Nanobody variants against the ascorbate-specific PTS system EIIA component

The nanobody covers a surface of the ascorbate-specific PTS system EIIA component that is made largely of loops, with stretches of helix alongside. The patch mixes hydrophobic, polar and charged side chains with exposed backbone.

Target sequence: MLTDWINENNLQLFTRVNDWRQAVALAVQPMIESGAVESRYLDAIYAMHEEIGPYYVLAEGIAMPHSRPEDGVIKTALSLMIITEGVSFGSPDNDPVYIVFALAAIDSHSHIEMIASLAKLFCEDDMINQLKKTTDKHKVLEIIRQF

Starting nanobody sequence: EVQLLESGGGEVQPGGSLRLSCAASGFTLSDYLNSWYRQAPGKQREWVSTIKTNGNKQYAESVKGRFTISRDNAKNTLYLQMSSLRAEDTAVYYCAAFEFDTGLLGPWGEDSKVYWGQGTLVTVKP

This is the structural model for those sequences.
């Protein structure tokens, strides 16, 4: 369940952010503060974005910043950030992005259930539309509890 | 044998247009991420644009609104339509095809082949 990974401490709600760099930094910050990733994990995401583009913009309105386990992952973690005004990532088929799930995985197999839950959520247009508009952490947790 | 072959480069006046092509042989472009890169003299190679396997397109901020990436699956050919060209667009342009999946499971834990073309020169006169 996604609520095994997301709680009030790693869920953030914003009206607006300056740009995609700030969005990614803010989304990764709870994982750095908790010790789940080293600060170089953020640098690795930036470097990959600069090299191959916004690879982690996965669906309309949704981004999942992530990098490789060897780029500073200490333990598997997830964070959720919602930006009600959205932010552009240079991905016109999917911009603006409103929902940012930062992901750190210790490996690609041990958290298949979490990945499957995220995939199910990303396919639920009604739930995504509710998440985009919410300004209440309690409501966010109620929505993601269903996955 | 796998090959990417760029063409369509040349000299153009500022504000002009060019269309670059990248013909692939030995593999199917649409099974890969397809990207354009460029390298100006004395500078590092920089990402320009990507078309994903699902057809979604992405652009560097410096070219957004001026360049359009597209792919013709029947001809196995990638294109970059460049318009409103500027002096800073002068570079050797490369196409690339990335074998790795950048979706939900992304590049973490997977390392895949990258195919590169030889490059085609675009010169925008001062």
């Amino acid at each position: 369940m996604l609520t095994d990974w997301i709680n009030e401490n790693n869920l953030q709600l914003f009206t607006r952010v300056n740009d995609w760099r700030q969005a990614v930094a803010l989304a990764v910050q709870p994982m750095i503060e908790s010790g789940a990733v080293e600060s170089r994990y953020l640098d690795a995401i930036y470097a990959m974005h600069e090299e191959i583009g916004p690879y982690y913009v996965l669906a309309e309105g949704i981004a999942m910043p992530h990098s490789r386990p060897e780029d500073g992952v200490i333990k598997t973690a997830l964070s959720l950030m919602i930006i009600t005004e959205g932010v552009s990532f240079g991905s016109p088929d999917n911009d603006p992005v409103y929902i940012v799930f930062a992901l750190a995985a210790i490996d690609s197999h041990s958290h298949i259930e979490m990945i499957a839950s995220l995939a199910k959520l990303f396919c639920e247009d009604d739930m995504i539309n509710q998440l985009k508009k919410t300004t209440d952490k309690h409501k966010v947790l109620e929505i993601i509890r269903q996955f | 044998e796998v090959q990417l072959l760029e063409s369509g480069g040349g000299e153009v006046q500022p504000g002009g247009s060019l269309r670059l092509s990248c013909a692939a042989s030995g593999f199917t472009l649409s099974d890969y991420l397809n990207s354009w890169y460029r390298q100006a003299p004395g500078k590092q190679r920089e990402w320009v644009s990507t078309i994903k396997t699902n057809g979604n397109k992405q652009y560097a901020e410096s070219v957004k609104g001026r360049f359009t990436i597209s792919r013709d699956n029947a001809k196995n050919t990638l294109y970059l339509q460049m318009s409103s060209l500027r002096a800073e667009d002068t570079a050797v342009y490369y196409c690339a095809a990335f074998e790795f999946d950048t979706g939900l499971l992304g590049p973490w834990g997977e390392d895949s082949k990258v195919y590169w073309g030889q490059g085609t020169l675009v010169t925008v006169k001062p």

Residues are numbered sequentially along each chain, not by an antibody scheme. The structures and the direction of every binding change come from computation, and none has been checked by measurement. Each mutant is built on and compared with the template, meaning the best design up to that point.

The short version for K to T at position 57, in CDR2, is likely worse binding. In the starting design, binder K57 hydrogen bonds through its backbone to target D93, while the mutant cannot be placed reliably on the target. Threonine has the same backbone, so the loss may come from removing a long, positive side chain near an acidic residue.

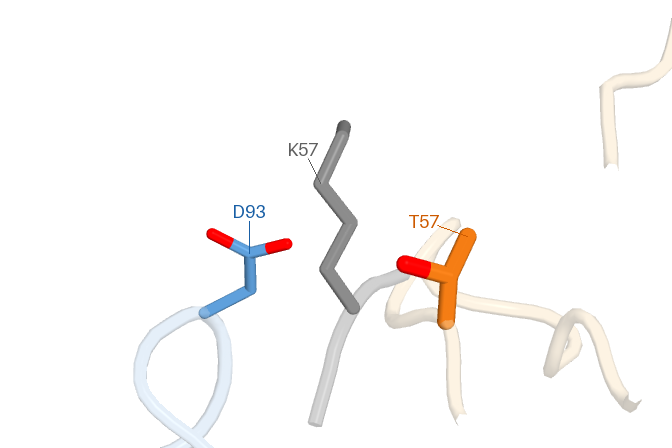
K to T at position 57 beside target D93, with the old side chain in gray, the new one in orange and target residues in blue. The close-ups each come from a single predicted structure, whose polar contacts are dashed; only those that persist from model to model count as bonds in the text.

What Q to V at position 58 does to predicted binding, relative to the template, is reduce it. This CDR2 glutamine rests against target P54 and S91, hydrogen bonding to S91 and to the backbone of P54. The mutant's binding mode is uncertain, but a short, nonpolar valine side chain could not supply those bonds.

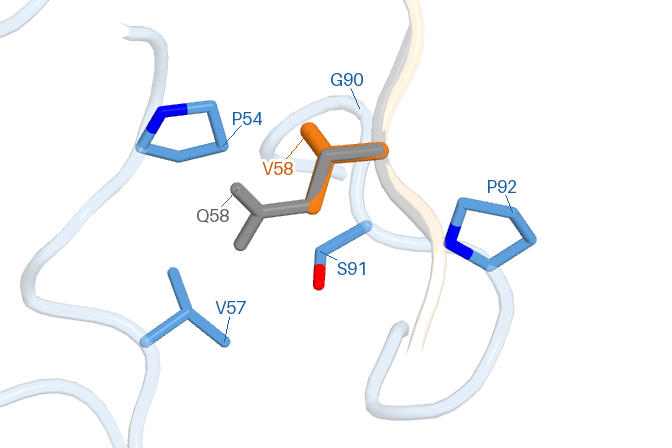
Q to V at position 58, laid onto the template's pose, with target P54, S91 and their neighbours.

With K to Y at position 57, the mutant is predicted to be a worse binder than the template. No dependable complex emerges, so the fate of the backbone bond to target D93 is unknown. Tyrosine is much larger than threonine and also falls short, which suggests that bulk is no replacement for lysine's charge or flexibility.

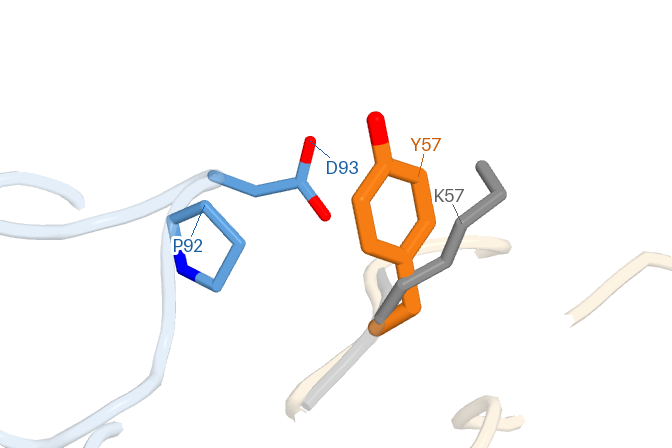
K to Y at position 57, laid onto the template's pose, with target P92 and D93.

The mutant with P to E at position 107, in CDR3, behaves in the model as a compromised binder. The proline lies against target Y55, whereas the glutamate version finds no well-defined position on the target. Trading a rigid, nonpolar ring for a flexible acid may both weaken that contact and loosen the loop.

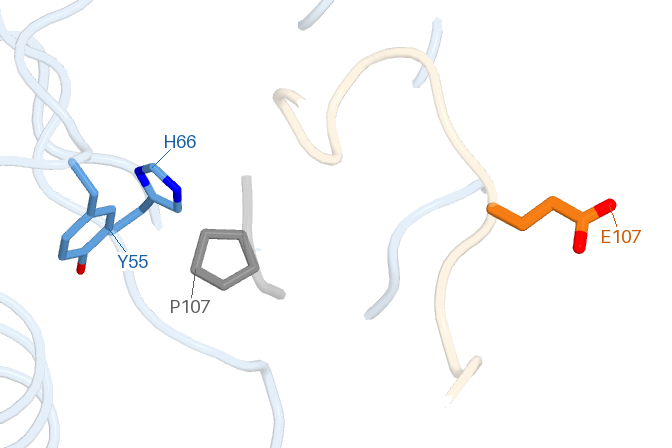
P to E at position 107, laid onto the template's pose, with target Y55 and H66.

For L to W at position 33, in CDR1, the short version is likely much better binding. The leucine has no lasting contact with the target, but tryptophan reaches target Y55. Its broad aromatic face probably covers surface that leucine leaves open, outweighing the packing lost between framework W47 and target E51. This mutant becomes the template.

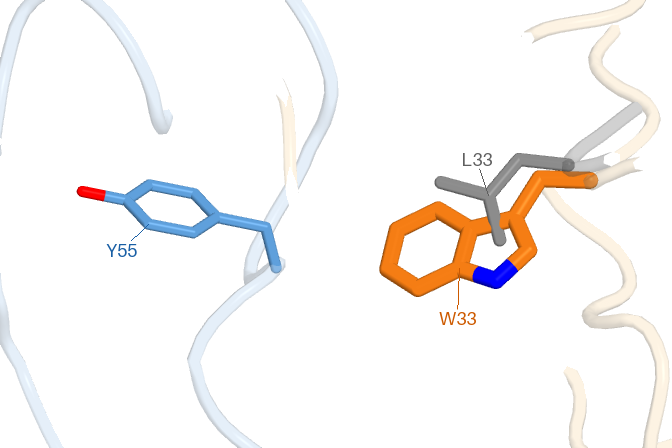
L to W at position 33, with target Y55.

On the template carrying W33, K to T at position 57 sharply reduces predicted binding. Lysine still makes its backbone bond to target D93 in this template, and threonine again leaves the complex unresolved. The added packing in CDR1 apparently cannot make up for a change at this CDR2 position.

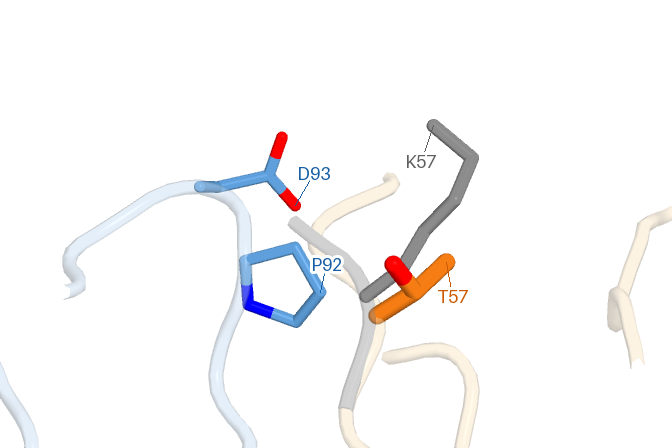
K to T at position 57, with target P92 and D93.

W to Y at position 33 gives a mutant expected to bind the target less well than the template. Tryptophan sits against target Y55, while tyrosine makes no consistent contact with the target. An aromatic ring alone thus seems insufficient, and the reach of the larger indole is probably what matters.

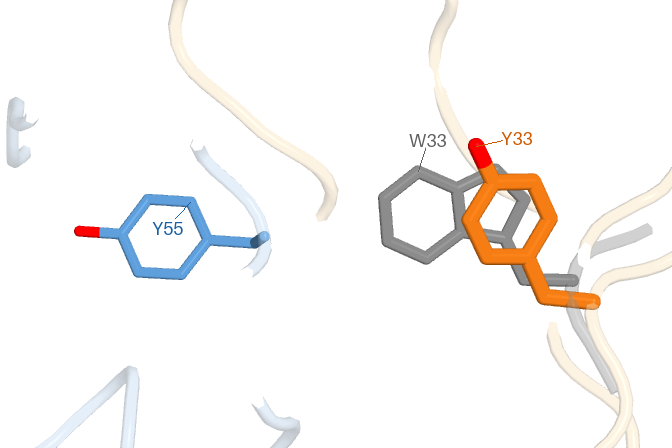
W to Y at position 33, with target Y55.

With K to F at position 57, the mutant behaves as a severely compromised binder in the prediction. The template's backbone bond to target D93 cannot be traced, because the mutant has no trustworthy placement. Phenylalanine is uncharged and hydrophobic, plausibly a poor neighbour for an aspartate.

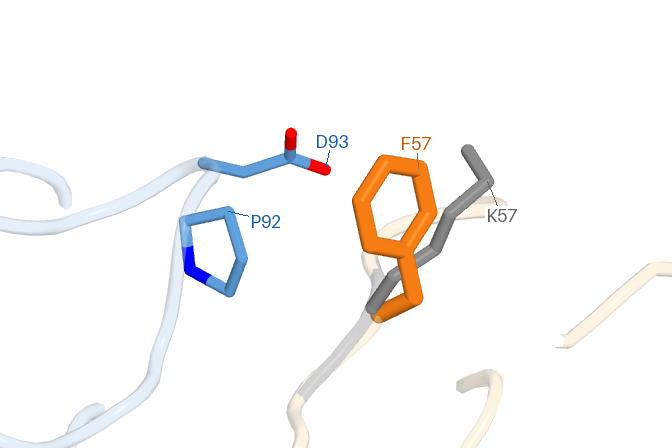
K to F at position 57, with target P92 and D93.

In short, K to V at position 52 likely means far worse binding. Binder K52, in CDR2, hydrogen bonds to the backbone of target V57, and with valine the model settles on no clear complex. Valine has neither the length nor the amino group for that bond, which may explain the size of the loss.

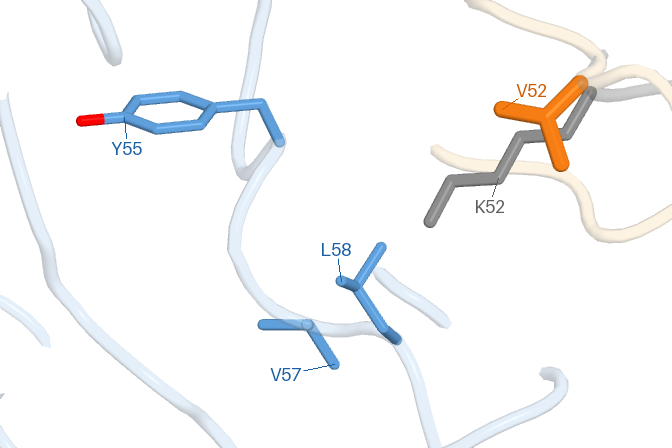
K to V at position 52, laid onto the template's pose, with target Y55, V57 and L58.

The effect of Q to L at position 58 on computed binding is to reduce it. Leucine keeps the packing against target P54 and S91 but gives up glutamine's hydrogen bonds to them. Elsewhere, binder W47 regains its contact with target E51 and binder L104 meets target L58. Since the mutant ranks lower despite this packing, the hydrogen bonds appear to be the valuable part of Q58.

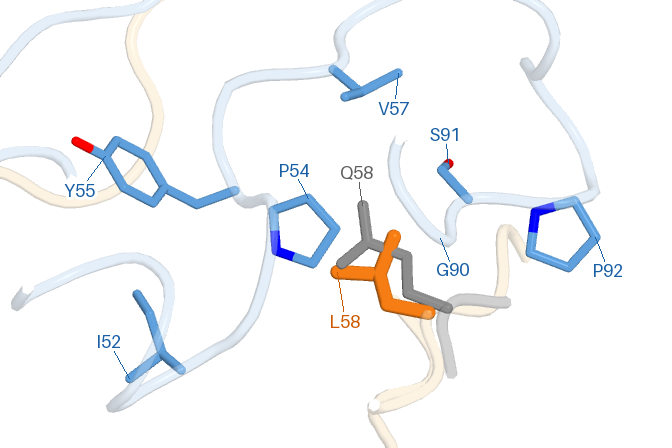
Q to L at position 58, with target P54, S91 and the residues around them.

N to K at position 56, in CDR2, makes a far worse predicted binder than the template. The asparagine sits against target D93. A lysine might seem a natural partner for that acid, yet the mutant yields no reliable complex, so its contacts offer no explanation. The spot may simply need a compact side chain.

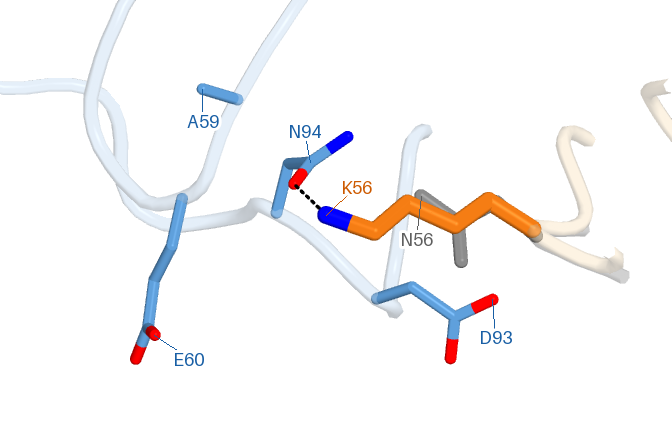
N to K at position 56, with target A59, E60, D93 and N94.

The mutant with L to F at position 105, in CDR3, is modelled as roughly equivalent to the template. Leucine only grazes target L58 and H66, whereas phenylalanine settles among target M64, L103, I115 and L118. These hydrophobic residues suit an aromatic ring, and the contacts do not explain why no gain follows. The template keeps L105.

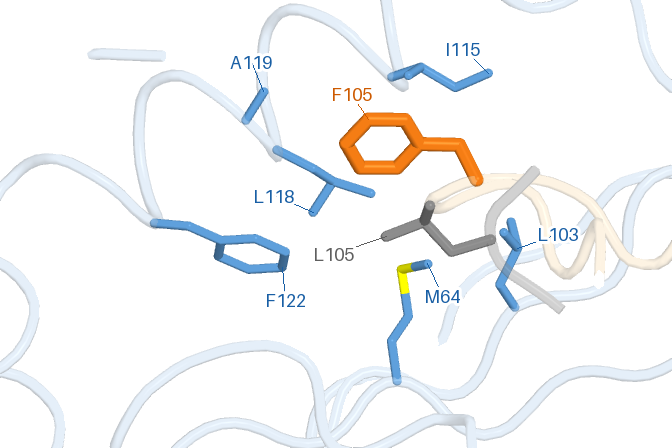
L to F at position 105, with the template laid onto the mutant's pose, near target M64, L103, I115 and L118.

The short version for K to R at position 57 is likely better binding. Arginine retains the backbone hydrogen bond to target D93 and adds a salt bridge with it, probably because its broad guanidinium group meets the carboxylate more readily than lysine's amine does. In CDR3, binder L105 also gains packing and a backbone hydrogen bond with target H66. The template now carries W33 and R57.

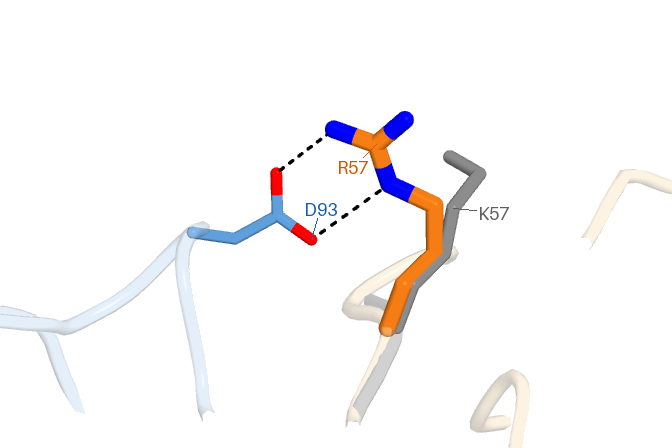
K to R at position 57, with target D93.

What R to Y at position 57 does to predicted binding is reduce it greatly. Arginine engages target D93 through both backbone and side chain, while the tyrosine mutant cannot be positioned with any certainty. A neutral ring cannot form the salt bridge, and the result agrees with the other uncharged replacements here.

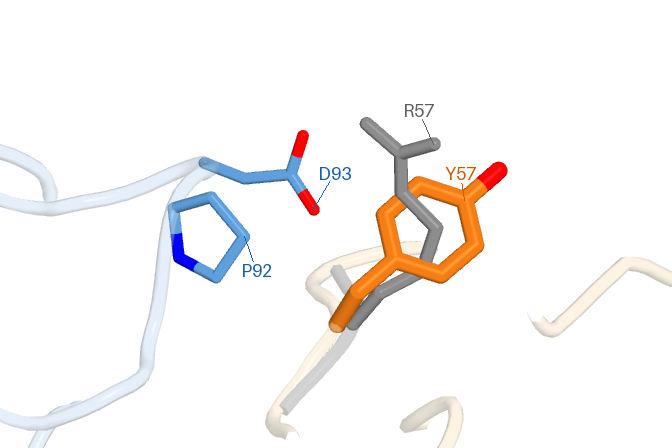
R to Y at position 57, laid onto the template's pose, with target P92 and D93.

With G to E at position 103, in CDR3, the mutant is predicted to be a far better binder than the template. Glycine makes no persistent contact, whereas glutamate lies against target I112, on a helix, presumably using the nonpolar stem of its side chain. Binder L104 gains a hydrogen bond from its backbone to target H111, binder T50 bonds to the backbone of target I52, and binder F100 meets target Y55.

Some packing is given up: binder L104 with target I115, binder L105 with target H66, and binder P107 with target Y55. No salt bridge appears for E103, so the benefit may come less from charge than from replacing a flexible glycine and reseating the loop. The substitution joins W33 and R57 in the template.

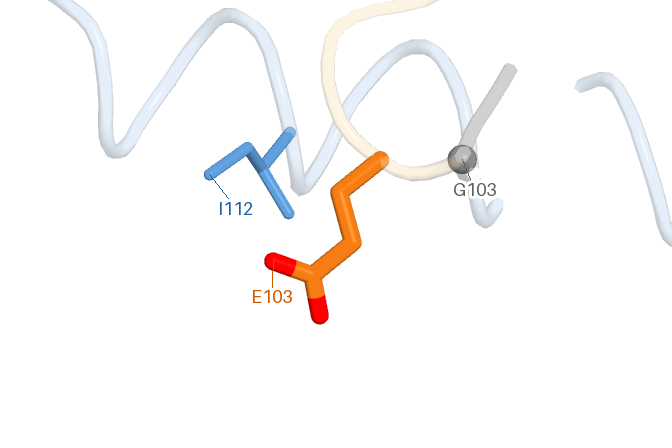
G to E at position 103, with target I112.

The mutant with P to M at position 107 behaves computationally as a badly compromised binder. In this template the proline nestles against target M48 and I52, but methionine only brushes target H66 and R68. Binder F100 moves from target Y55 to I52, while binder T50 and F98 lose their contacts with target I52. As with glutamate here, a reasonable inference is that the proline ring holds CDR3 in a shape its neighbours depend on.

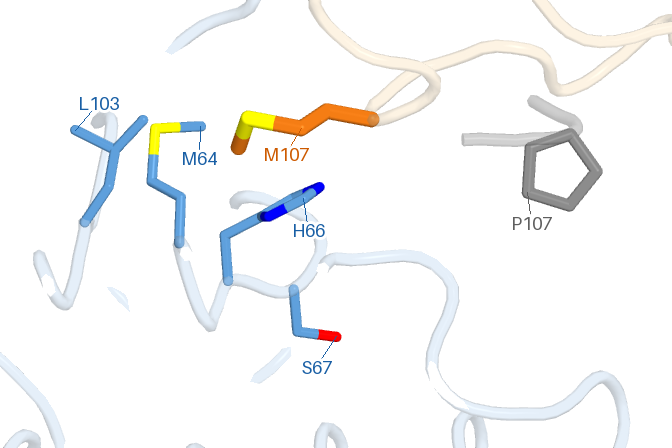
P to M at position 107, with the template laid onto the mutant's pose, near target M64, H66, S67 and L103.

The best design overall carries L to W at position 33, K to R at position 57 and G to E at position 103. It is predicted to bind far better than the starting nanobody, and its interface is modelled with confidence.

Final nanobody sequence: EVQLLESGGGEVQPGGSLRLSCAASGFTLSDYWNSWYRQAPGKQREWVSTIKTNGNRQYAESVKGRFTISRDNAKNTLYLQMSSLRAEDTAVYYCAAFEFDTELLGPWGEDSKVYWGQGTLVTVKP

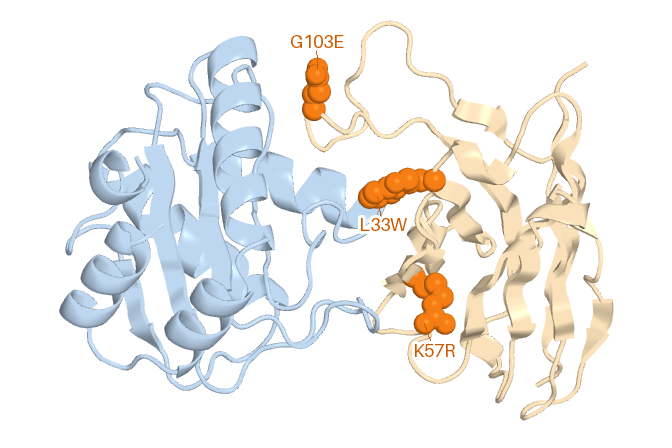
The whole final complex, with the target in pale blue, the binder in pale orange and the side chains that differ from the start as orange spheres.

The predictions favor a binder that meets this target with a polar CDR2. That means lysine at position 52 to reach the backbone of target V57, a compact asparagine at 56 against target D93, and a positive side chain at 57, preferably arginine, to pair with the same acid. Position 58 is best served by glutamine, which hydrogen bonds to target P54 and S91 as well as resting on them.

In CDR1 and CDR3, the predictions favor packing and, apparently, a well-held loop. Tryptophan at position 33 covers target Y55, glutamate at 103 lies against target I112, and proline at 107 fits against target M48 and I52. Binder Y37, W47, T50, Y59, F98, F100, L104 and W108 also line the modelled interface, though no mutant tests them. Position 105 accepts leucine or phenylalanine on the template where they are compared.

The substitutions to avoid, by these predictions, are uncharged residues at 57, aliphatic replacements at 52 or 58, lysine at 56, a smaller side chain at 33, glycine at 103 and loss of the proline at 107.